The target was a ribonuclease (RNase) from the Terrabacteria group, possibly just one domain of it. The site spanned helices, strands and adjoining loops, and mixed hydrophobic side chains with polar and charged ones.

Target sequence: MEKDLKFQNITHKKMDFDQVFDHILTFMKKDPLGNYRLMLGTDSQIHPSHTIFITGIVIQRVGKGAWACFCKKLISRKMTTLHERISYETSLTEHIASLFTEDKKNEMIDIILPHIYKGATFTMEGHIDIGSGERNRTRLYVNEMVARIESLGIEPKIKPDSIAASSYANKYTK

The binder was a nanobody of 113 residues, which began as: DVQLVESGGGLVQPGGSLRLSCAASESISILLYVAWYRQGPGEQRELVAVIFFDGRTDYADSVKGRFTISRDNAKNMVYLLMSNLRPEDTAVYYCNRGWYAPWGQGTQVTVSS

Predicted structure:
């Protein structure tokens, strides 16, 4: 169930999404005159008998740190096919993106809006763990994933501009 | 990545009207907002109008009632309709979606008799 997702970082070992969203708002409110990036993305780790997917949520104040968390999904098989794996990664990112409803987007915007005339900014991004420098078949997968992220109304990022979810999850907690 | 390109500037007399265009290289529906800024000679760049993903708009006091920002998602365009132009509206106009996004070349608007 979408509401049963559990998120964690070093500081908070079990959060539902409402708690995650409250942390995001708190982080933004500490310095509303900032340049914020909300980054959503999934990466994967293949093991002999299972595949682990990590979906990250990162709110970054550009040049001034970040707050991050993640959730895990374990699949009880070795998912070796790139297209299947990246498609599943994207579906997990799509699910997390859907939790940021229009009302929640407006709550974040309302923090920044009084400061936008002084230079505050805010972007929402979907990060995809592949890049355009791959072979032809992989390029078609990139285009497919980009189109899916765009259909959610968020800006897609691919390598080298994209950030792996596992890189942030435990490094930027406070 | 979304590139934004400004056009539609020119020379206009006081009291005249002009419509600026901001063309996006990809869908503008993926942006939380697009804003128009301007920079006059020797001045800092200032935000003049913003349009959000849900259609909500806001304006700087100096242009309220004279400028109208709008968007056309199907054409990937954001517009700034400027009416009753004054000499102090003379500036290079830019559209952008965030402070750290690259600035375009801008489009010059000159209001003089």
């Amino acid at each position: 169930m979408e509401k049963d997702l559990k998120f964690q970082n070093i500081t908070h070992k079990k959060m539902d999404f409402d708690q995650v969203f409250d942390h995001i708002l708190t982080f933004m409110k500490k310095d509303p005159l900032g340049n914020y990036r909300l980054m959503l993305g999934t990466d994967s780790q293949i093991h002999p008998s299972h595949t682990i997917f990590i979906t990250g949520i990162v709110i970054q104040r550009v040049g001034k740190g970040a707050w991050a968390c993640f959730c895990k999904k374990l699949i009880s098989r070795k998912m070796t096919t790139l297209h299947e794996r990246i498609s599943y990664e994207t579906s997990l990112t799509e699910h997390i993106a859907s939790l940021f409803t229009e009302d929640k987007k407006n709550e974040m915007i309302d923090i920044i809006l009084p400061h936008i005339y002084k230079g505050a900014t805010f972007t929402m991004e979907g990060h995809i763990d592949i890049g355009s420098g791959e072979r032809n078949r992989t390029r078609l997968y990139v285009n497919e994933m980009v189109a899916r992220i765009e259909s959610l109304g968020i800006e897609p990022k691919i390598k080298p501009d994209s950030i792996a979810a596992s890189s942030y999850a435990n490094k930027y907690t406070k | 990545d979304v590139q934004l390109v400004e056009s539609g500037g020119g020379l206009v007399q006081p009291g005249g009207s002009l419509r600026l265009s901001c063309a996006a290289s990809e869908s503008i529906s993926i942006l939380l907002y697009v804003a128009w800024y301007r920079q006059g000679p020797g001045e800092q760049r200032e935000l003049v109008a913003v349009i959000f993903f849900d259609g909500r708009t806001d304006y700087a006091d100096s242009v309220k009632g004279r400028f109208t920002i709008s968007r056309d998602n199907a054409k990937n365009m954001v517009y700034l309709l400027m009416s009753n132009l004054r000499p102090e509206d003379t500036a290079v106009y830019y559209c952008n979606r965030g402070w750290y996004a690259p600035w375009g070349q801008g489009t010059q608007v000159t209001v003089s008799s």

Every effect on binding described here is a prediction, and structures and outcomes alike were computed, not measured. Residues are numbered sequentially along each chain, without an antibody numbering scheme.

## Trial 1: I30L

Ile30, in the binder's CDR1, lay against target Glu150, Ile154 and Glu155. The I30L variant was predicted to bind far worse than the starting design, which remained the running best.

No reliable binding arrangement emerged. Leucine is as large as isoleucine but branches one carbon farther from the backbone, so shape may have mattered more than hydrophobicity alone.

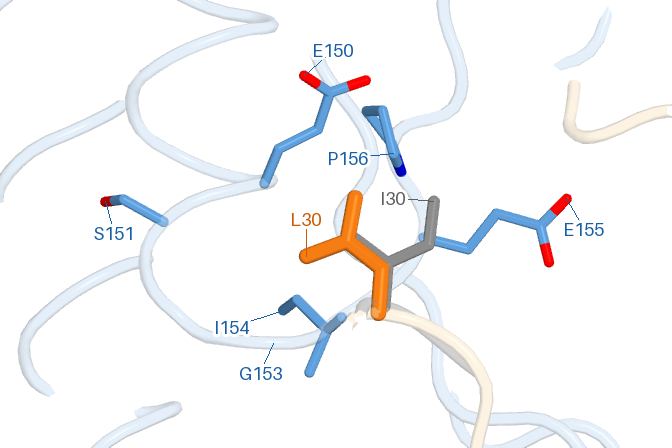
I30L is overlaid on the earlier pose near target Glu150, Ile154 and Glu155, with the old side chain gray, the new one orange and target residues blue. The close-ups each come from a single predicted structure, whose polar contacts are dashed; only those that persist from model to model count as bonds in the text.

## Trial 2: W99Y

The binder's CDR3 residue Trp99 only grazed target Asn35 and Thr121. If tested, W99Y was expected to come out ahead of the running best, and it was carried forward.

Tyr99 settled against target Asn35 and Val62. Its smaller ring probably fitted this partly polar spot better than the bulky indole had.

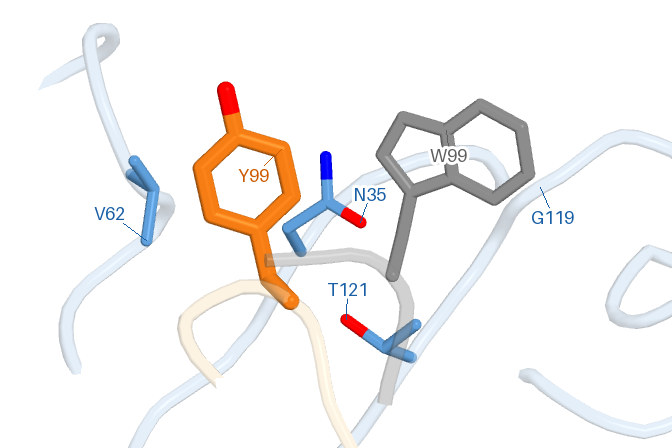
W99Y is shown with target Asn35, Val62 and Thr121.

## Trial 3: D54I

Asp54, in the binder's CDR2, formed a hydrogen bond with target Asn106. Compared with the running best, the binder carrying D54I showed a large loss of predicted affinity and was set aside.

The complex could not be modeled with confidence. An isoleucine side chain cannot form hydrogen bonds, which likely made it a poor neighbor for this polar stretch of helix.

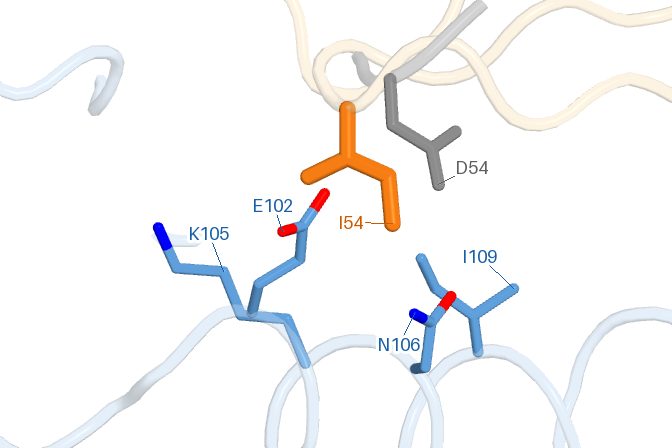
D54I appears beside target Glu102, Lys105, Asn106 and Ile109.

## Trial 4: D54T+G98N

This pair changed binder Asp54, the partner of target Asn106, and CDR3 Gly98, which brushed target Thr121 and Thr123. The D54T+G98N variant was computed to bind far worse than the running best, and neither mutation was kept.

Thr54 rested on target Glu102 without the bond to Asn106, while Asn98 met target Thr121. Elsewhere, binder Tyr100 gained contact with target Asn35, but binder Asp1 lost its salt bridge to target Lys157, and binder Tyr33 let go of target Phe122. Either mutation could have unsettled the interface.

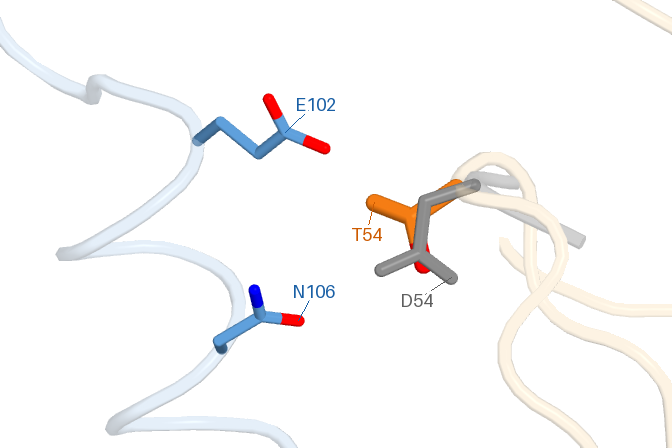
D54T is drawn with target Glu102 and Asn106.

## Trial 5: I30L+Y100F

Binder Ile30 touched target Glu150, Ile154 and Glu155, while Tyr100 in CDR3 leaned on target Arg37 and Val62. In a test, I30L+Y100F would be expected to fall far behind the running best, so it was dropped.

The variant had no dependable placement on the target. Since I30L had done similar damage alone, the result said little about removing the hydroxyl of Tyr100.

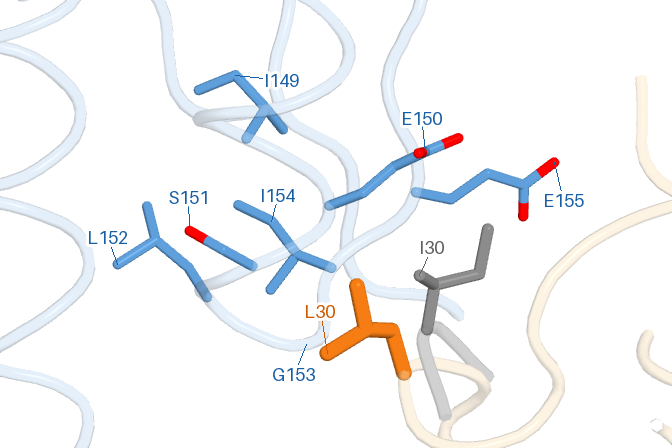
I30L is superimposed on the earlier pose beside target Glu150, Ile154 and Glu155.

## Trial 6: I30V

I30V trimmed one carbon from binder Ile30 where it met target Glu150, Ile154 and Glu155. The variant showed essentially no change in predicted affinity relative to the running best, and isoleucine stayed.

Val30 reached the same target residues, although binder Asp58 lost a hydrogen bond to target Tyr117. Valine and isoleucine both branch at the beta carbon and leucine does not, which suggested that this position preferred beta branching.

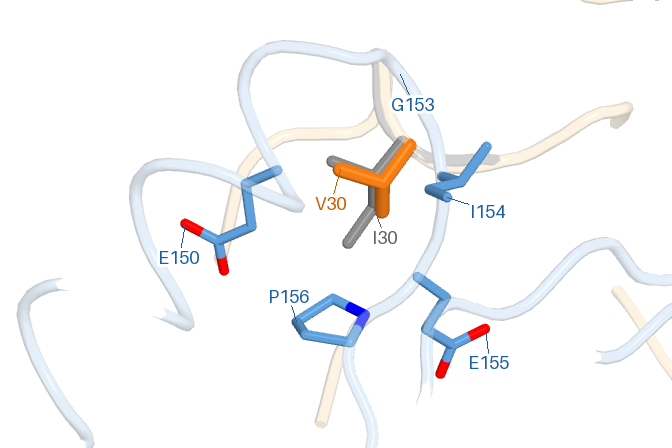
I30V is shown among target Glu150, Ile154, Glu155 and Pro156.

## Trial 7: R97T

Arg97, in the binder's CDR3, made a salt bridge with target Glu155. The R97T variant was predicted to bind much more weakly than the running best and was discarded.

Its position on the target was uncertain. Short, neutral threonine could replace neither the reach nor the charge of arginine. That charge may have been especially useful because the acidic binder residues Asp1 and Glu26 lay near target Glu155 and Glu150, respectively.

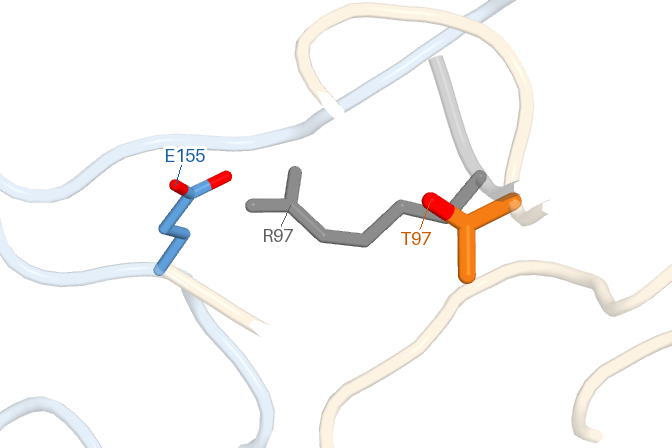
R97T is pictured with target Glu155.

## Trial 8: L32A+Y33F

In the binder's CDR1, Leu32 covered target Phe122, Thr123 and Met124. Its neighbor Tyr33 touched target Ile116 and Phe122 and hydrogen-bonded to the latter's backbone. L32A+Y33F was expected to trail the running best by a wide margin and was not adopted.

Modeling gave no trustworthy complex. Shrinking leucine to alanine plausibly removed useful packing along the target strand, but the two mutations were not tried separately.

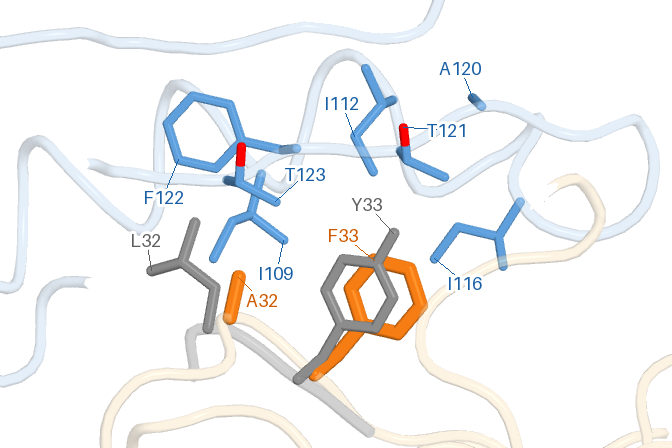
L32A and Y33F appear with target Ile116, Thr121, Phe122 and Thr123.

## Trial 9: F53M

The binder's CDR2 residue Phe53 lay across a target helix, touching Glu102, Lys105, Asn106 and Ile109. Against the running best, F53M brought a steep drop in computed affinity, so phenylalanine was retained.

The new contacts could not be assigned reliably. A flat, rigid ring probably covered Ile109 and the carbon portions of its polar neighbors better than flexible methionine could.

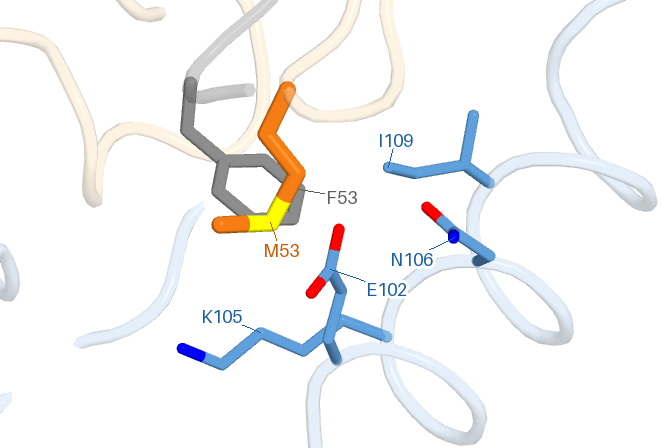
F53M is displayed with target Glu102, Lys105, Asn106 and Ile109.

## Trial 10: F52P

Binder Phe52, also in CDR2, sat on the hydrophobic target residues Ile109 and Leu113. The F52P variant was modeled as binding far worse than the running best and went no further.

Pro52 made no consistent contact with the target, and binder Asp58 and Ala60 lost contacts with target Tyr117. Proline likely left the hydrophobic patch uncovered, and its constrained backbone may also have distorted CDR2.

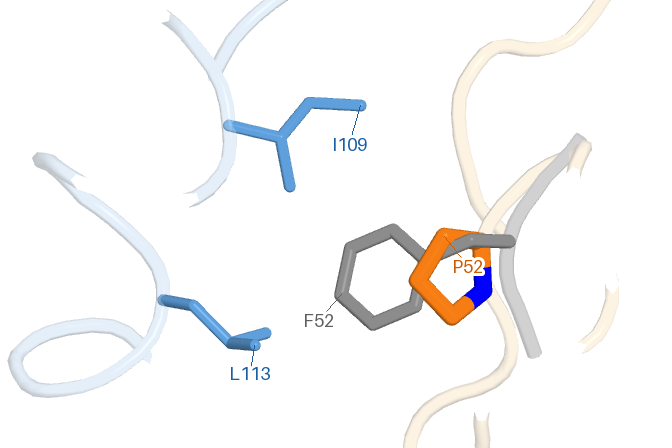
F52P is shown next to target Ile109 and Leu113.

## Trial 11: Y99S

Binder Tyr99 rested against target Asn35 and Val62. If tested, Y99S was expected to finish behind the running best, and tyrosine was kept.

Ser99 merely skimmed target Thr121 and Thr123. Binder Tyr100 picked up target Asn35, but binder Arg56 lost its hydrogen bond to target Asn106, and packing on target Tyr117 loosened. With tryptophan and serine both faring worse than tyrosine, this spot seemed to suit a medium-sized ring.

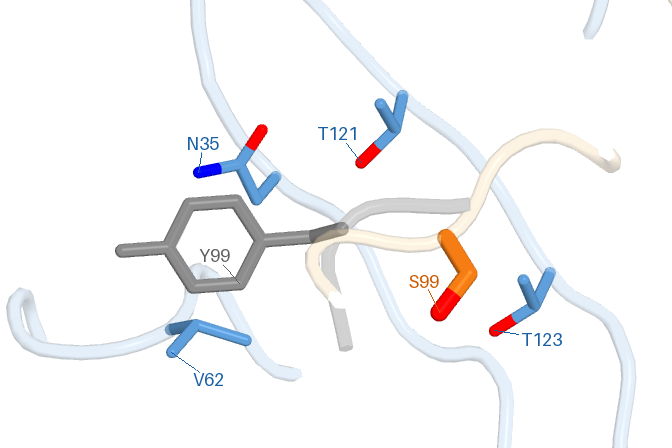
Y99S is drawn among target Asn35, Val62, Thr121 and Thr123.

## Trial 12: I30L+Y33Q

These mutations replaced binder Ile30, which touched target Glu150, Ile154 and Glu155, and binder Tyr33, which engaged target Ile116 and Phe122. The binder carrying I30L+Y33Q showed much lower predicted affinity than the running best and was rejected.

No convincing bound arrangement was found. I30L alone could account for that, leaving the effect of glutamine unknown.

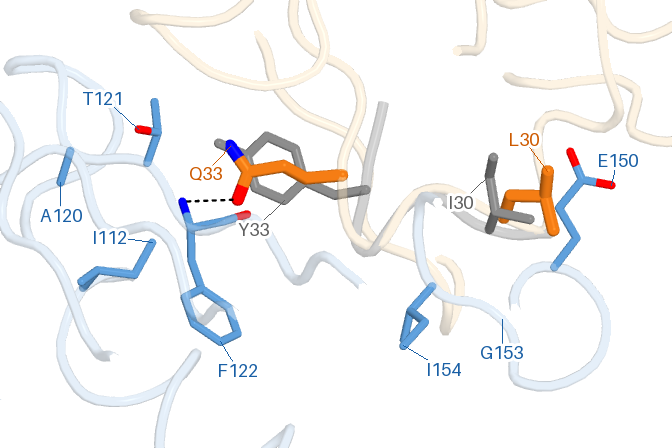
I30L and Y33Q are shown with target Thr121, Phe122, Glu150 and Ile154.

## Trial 13: D54N+Y59H

In the binder's CDR2, Asp54 hydrogen-bonded to target Asn106, and the backbone of Tyr59 did so to target Tyr117. The D54N+Y59H variant was predicted to bind better than the running best, and both mutations were carried forward.

Asn54 bonded to target Glu102 as well as Asn106, and His59 preserved the backbone bond. Binder Ala60 added its own backbone bond to target Tyr117, while binder Phe53 lost contact with target Asn106. Asparagine resembles aspartate in shape but is neutral and can donate hydrogen bonds, which plausibly suited the acidic Glu102. Neither mutation was tried alone, however, so the gain belonged to the pair.

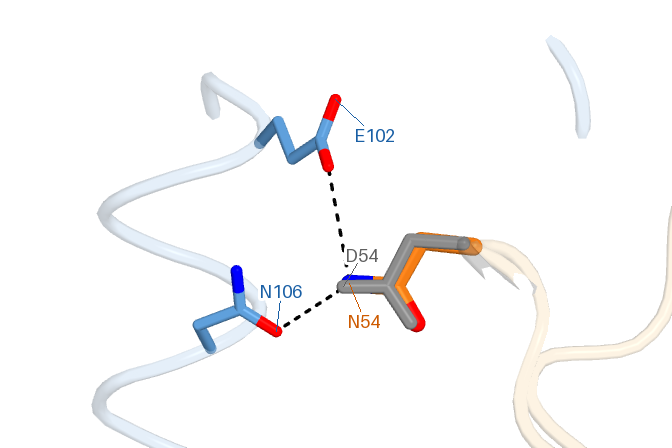
D54N appears with target Glu102 and Asn106.

## Trial 14: D58L+Y99M

The binder's CDR2 residue Asp58 touched target Leu113 and Tyr117, bonding to the latter through both backbone and side chain. Binder Tyr99 lay on target Asn35 and Val62. D58L+Y99M was expected to land far behind the running best and was abandoned.

Leu58 retained only target Leu113, and Met99 only target Asn35. Binder Tyr33 also separated from target Phe122. The missing bonds to Tyr117 and the missing ring beside Val62 were both plausible causes.

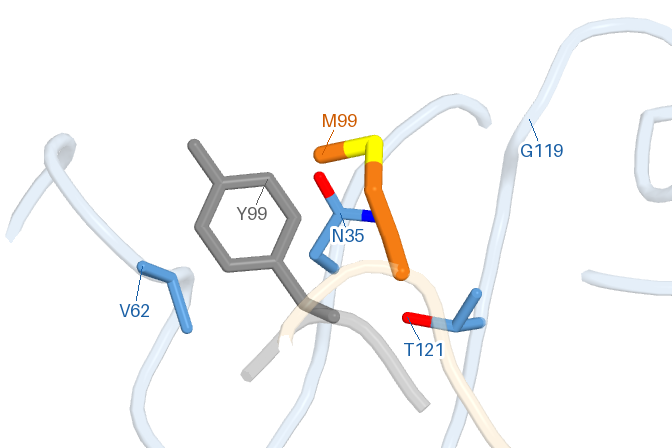
Y99M is pictured beside target Asn35, Val62 and Thr121.

## Trial 15: Y33S

Binder Tyr33 pressed against target Ile116 and Phe122 and hydrogen-bonded to the Phe122 backbone. Compared with the running best, the binder carrying Y33S showed a gain in predicted affinity, and the mutation was kept.

Ser33 scarcely reached target Phe122. Binder Asp58 now touched target Ile116, and binder Arg97 sat near the similarly charged target Lys157. These contacts did not readily explain the gain, though a smaller side chain may have let neighboring residues settle more comfortably.

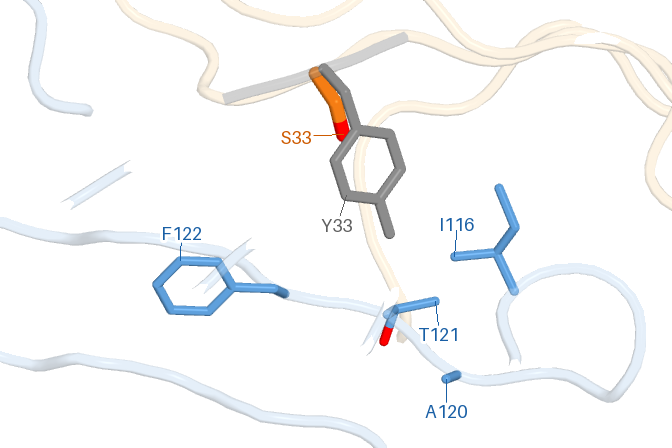
Y33S is shown with target Ile116, Ala120, Thr121 and Phe122.

## The resulting design

The best design overall carried Y33S+D54N+Y59H+W99Y. It was predicted to bind far better than the starting nanobody, and its interface was modeled with confidence.

Final sequence: DVQLVESGGGLVQPGGSLRLSCAASESISILLSVAWYRQGPGEQRELVAVIFFNGRTDHADSVKGRFTISRDNAKNMVYLLMSNLRPEDTAVYYCNRGYYAPWGQGTQVTVSS

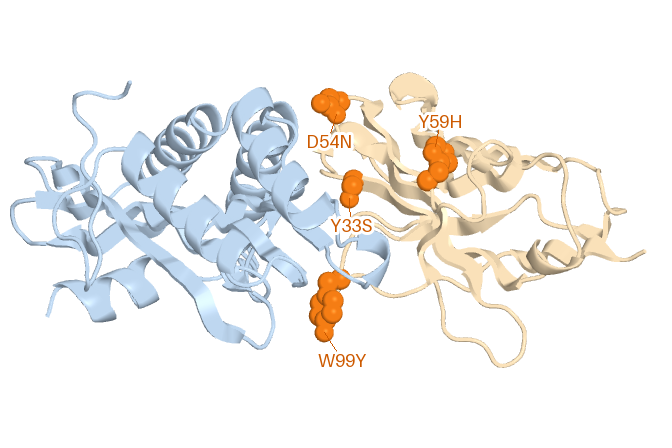
The whole final complex shows the target in pale blue and the binder in pale orange, with the side chains from Y33S+D54N+Y59H+W99Y as orange spheres.

Along the target's helical face, the predictions favored aromatic rings at binder positions 52 and 53, covering target Ile109 and its neighbors. Polar binder residues surrounded them: Asn54 bonded to target Glu102 and Asn106, Arg56 paired with target Asp110, and positions 58 to 60 held target Tyr117. Asn54 and His59 were supported only as a pair.

Across the rest of the site, they favored beta-branched isoleucine or valine at binder position 30, arginine at 97 opposite target Glu155, and tyrosine at 99 against target Asn35 and Val62. Binder Leu32 supplied packing on target Phe122 and Thr123, while position 33 did better with a small serine despite making less contact.

The predictions argued against leucine at binder position 30, proline at 52, methionine at 53, isoleucine at 54, threonine at 97 and serine at 99. Overall, they favored a binder that kept its rings on the helix, offered hydrogen bonds around them and placed a positive charge beside target Glu155.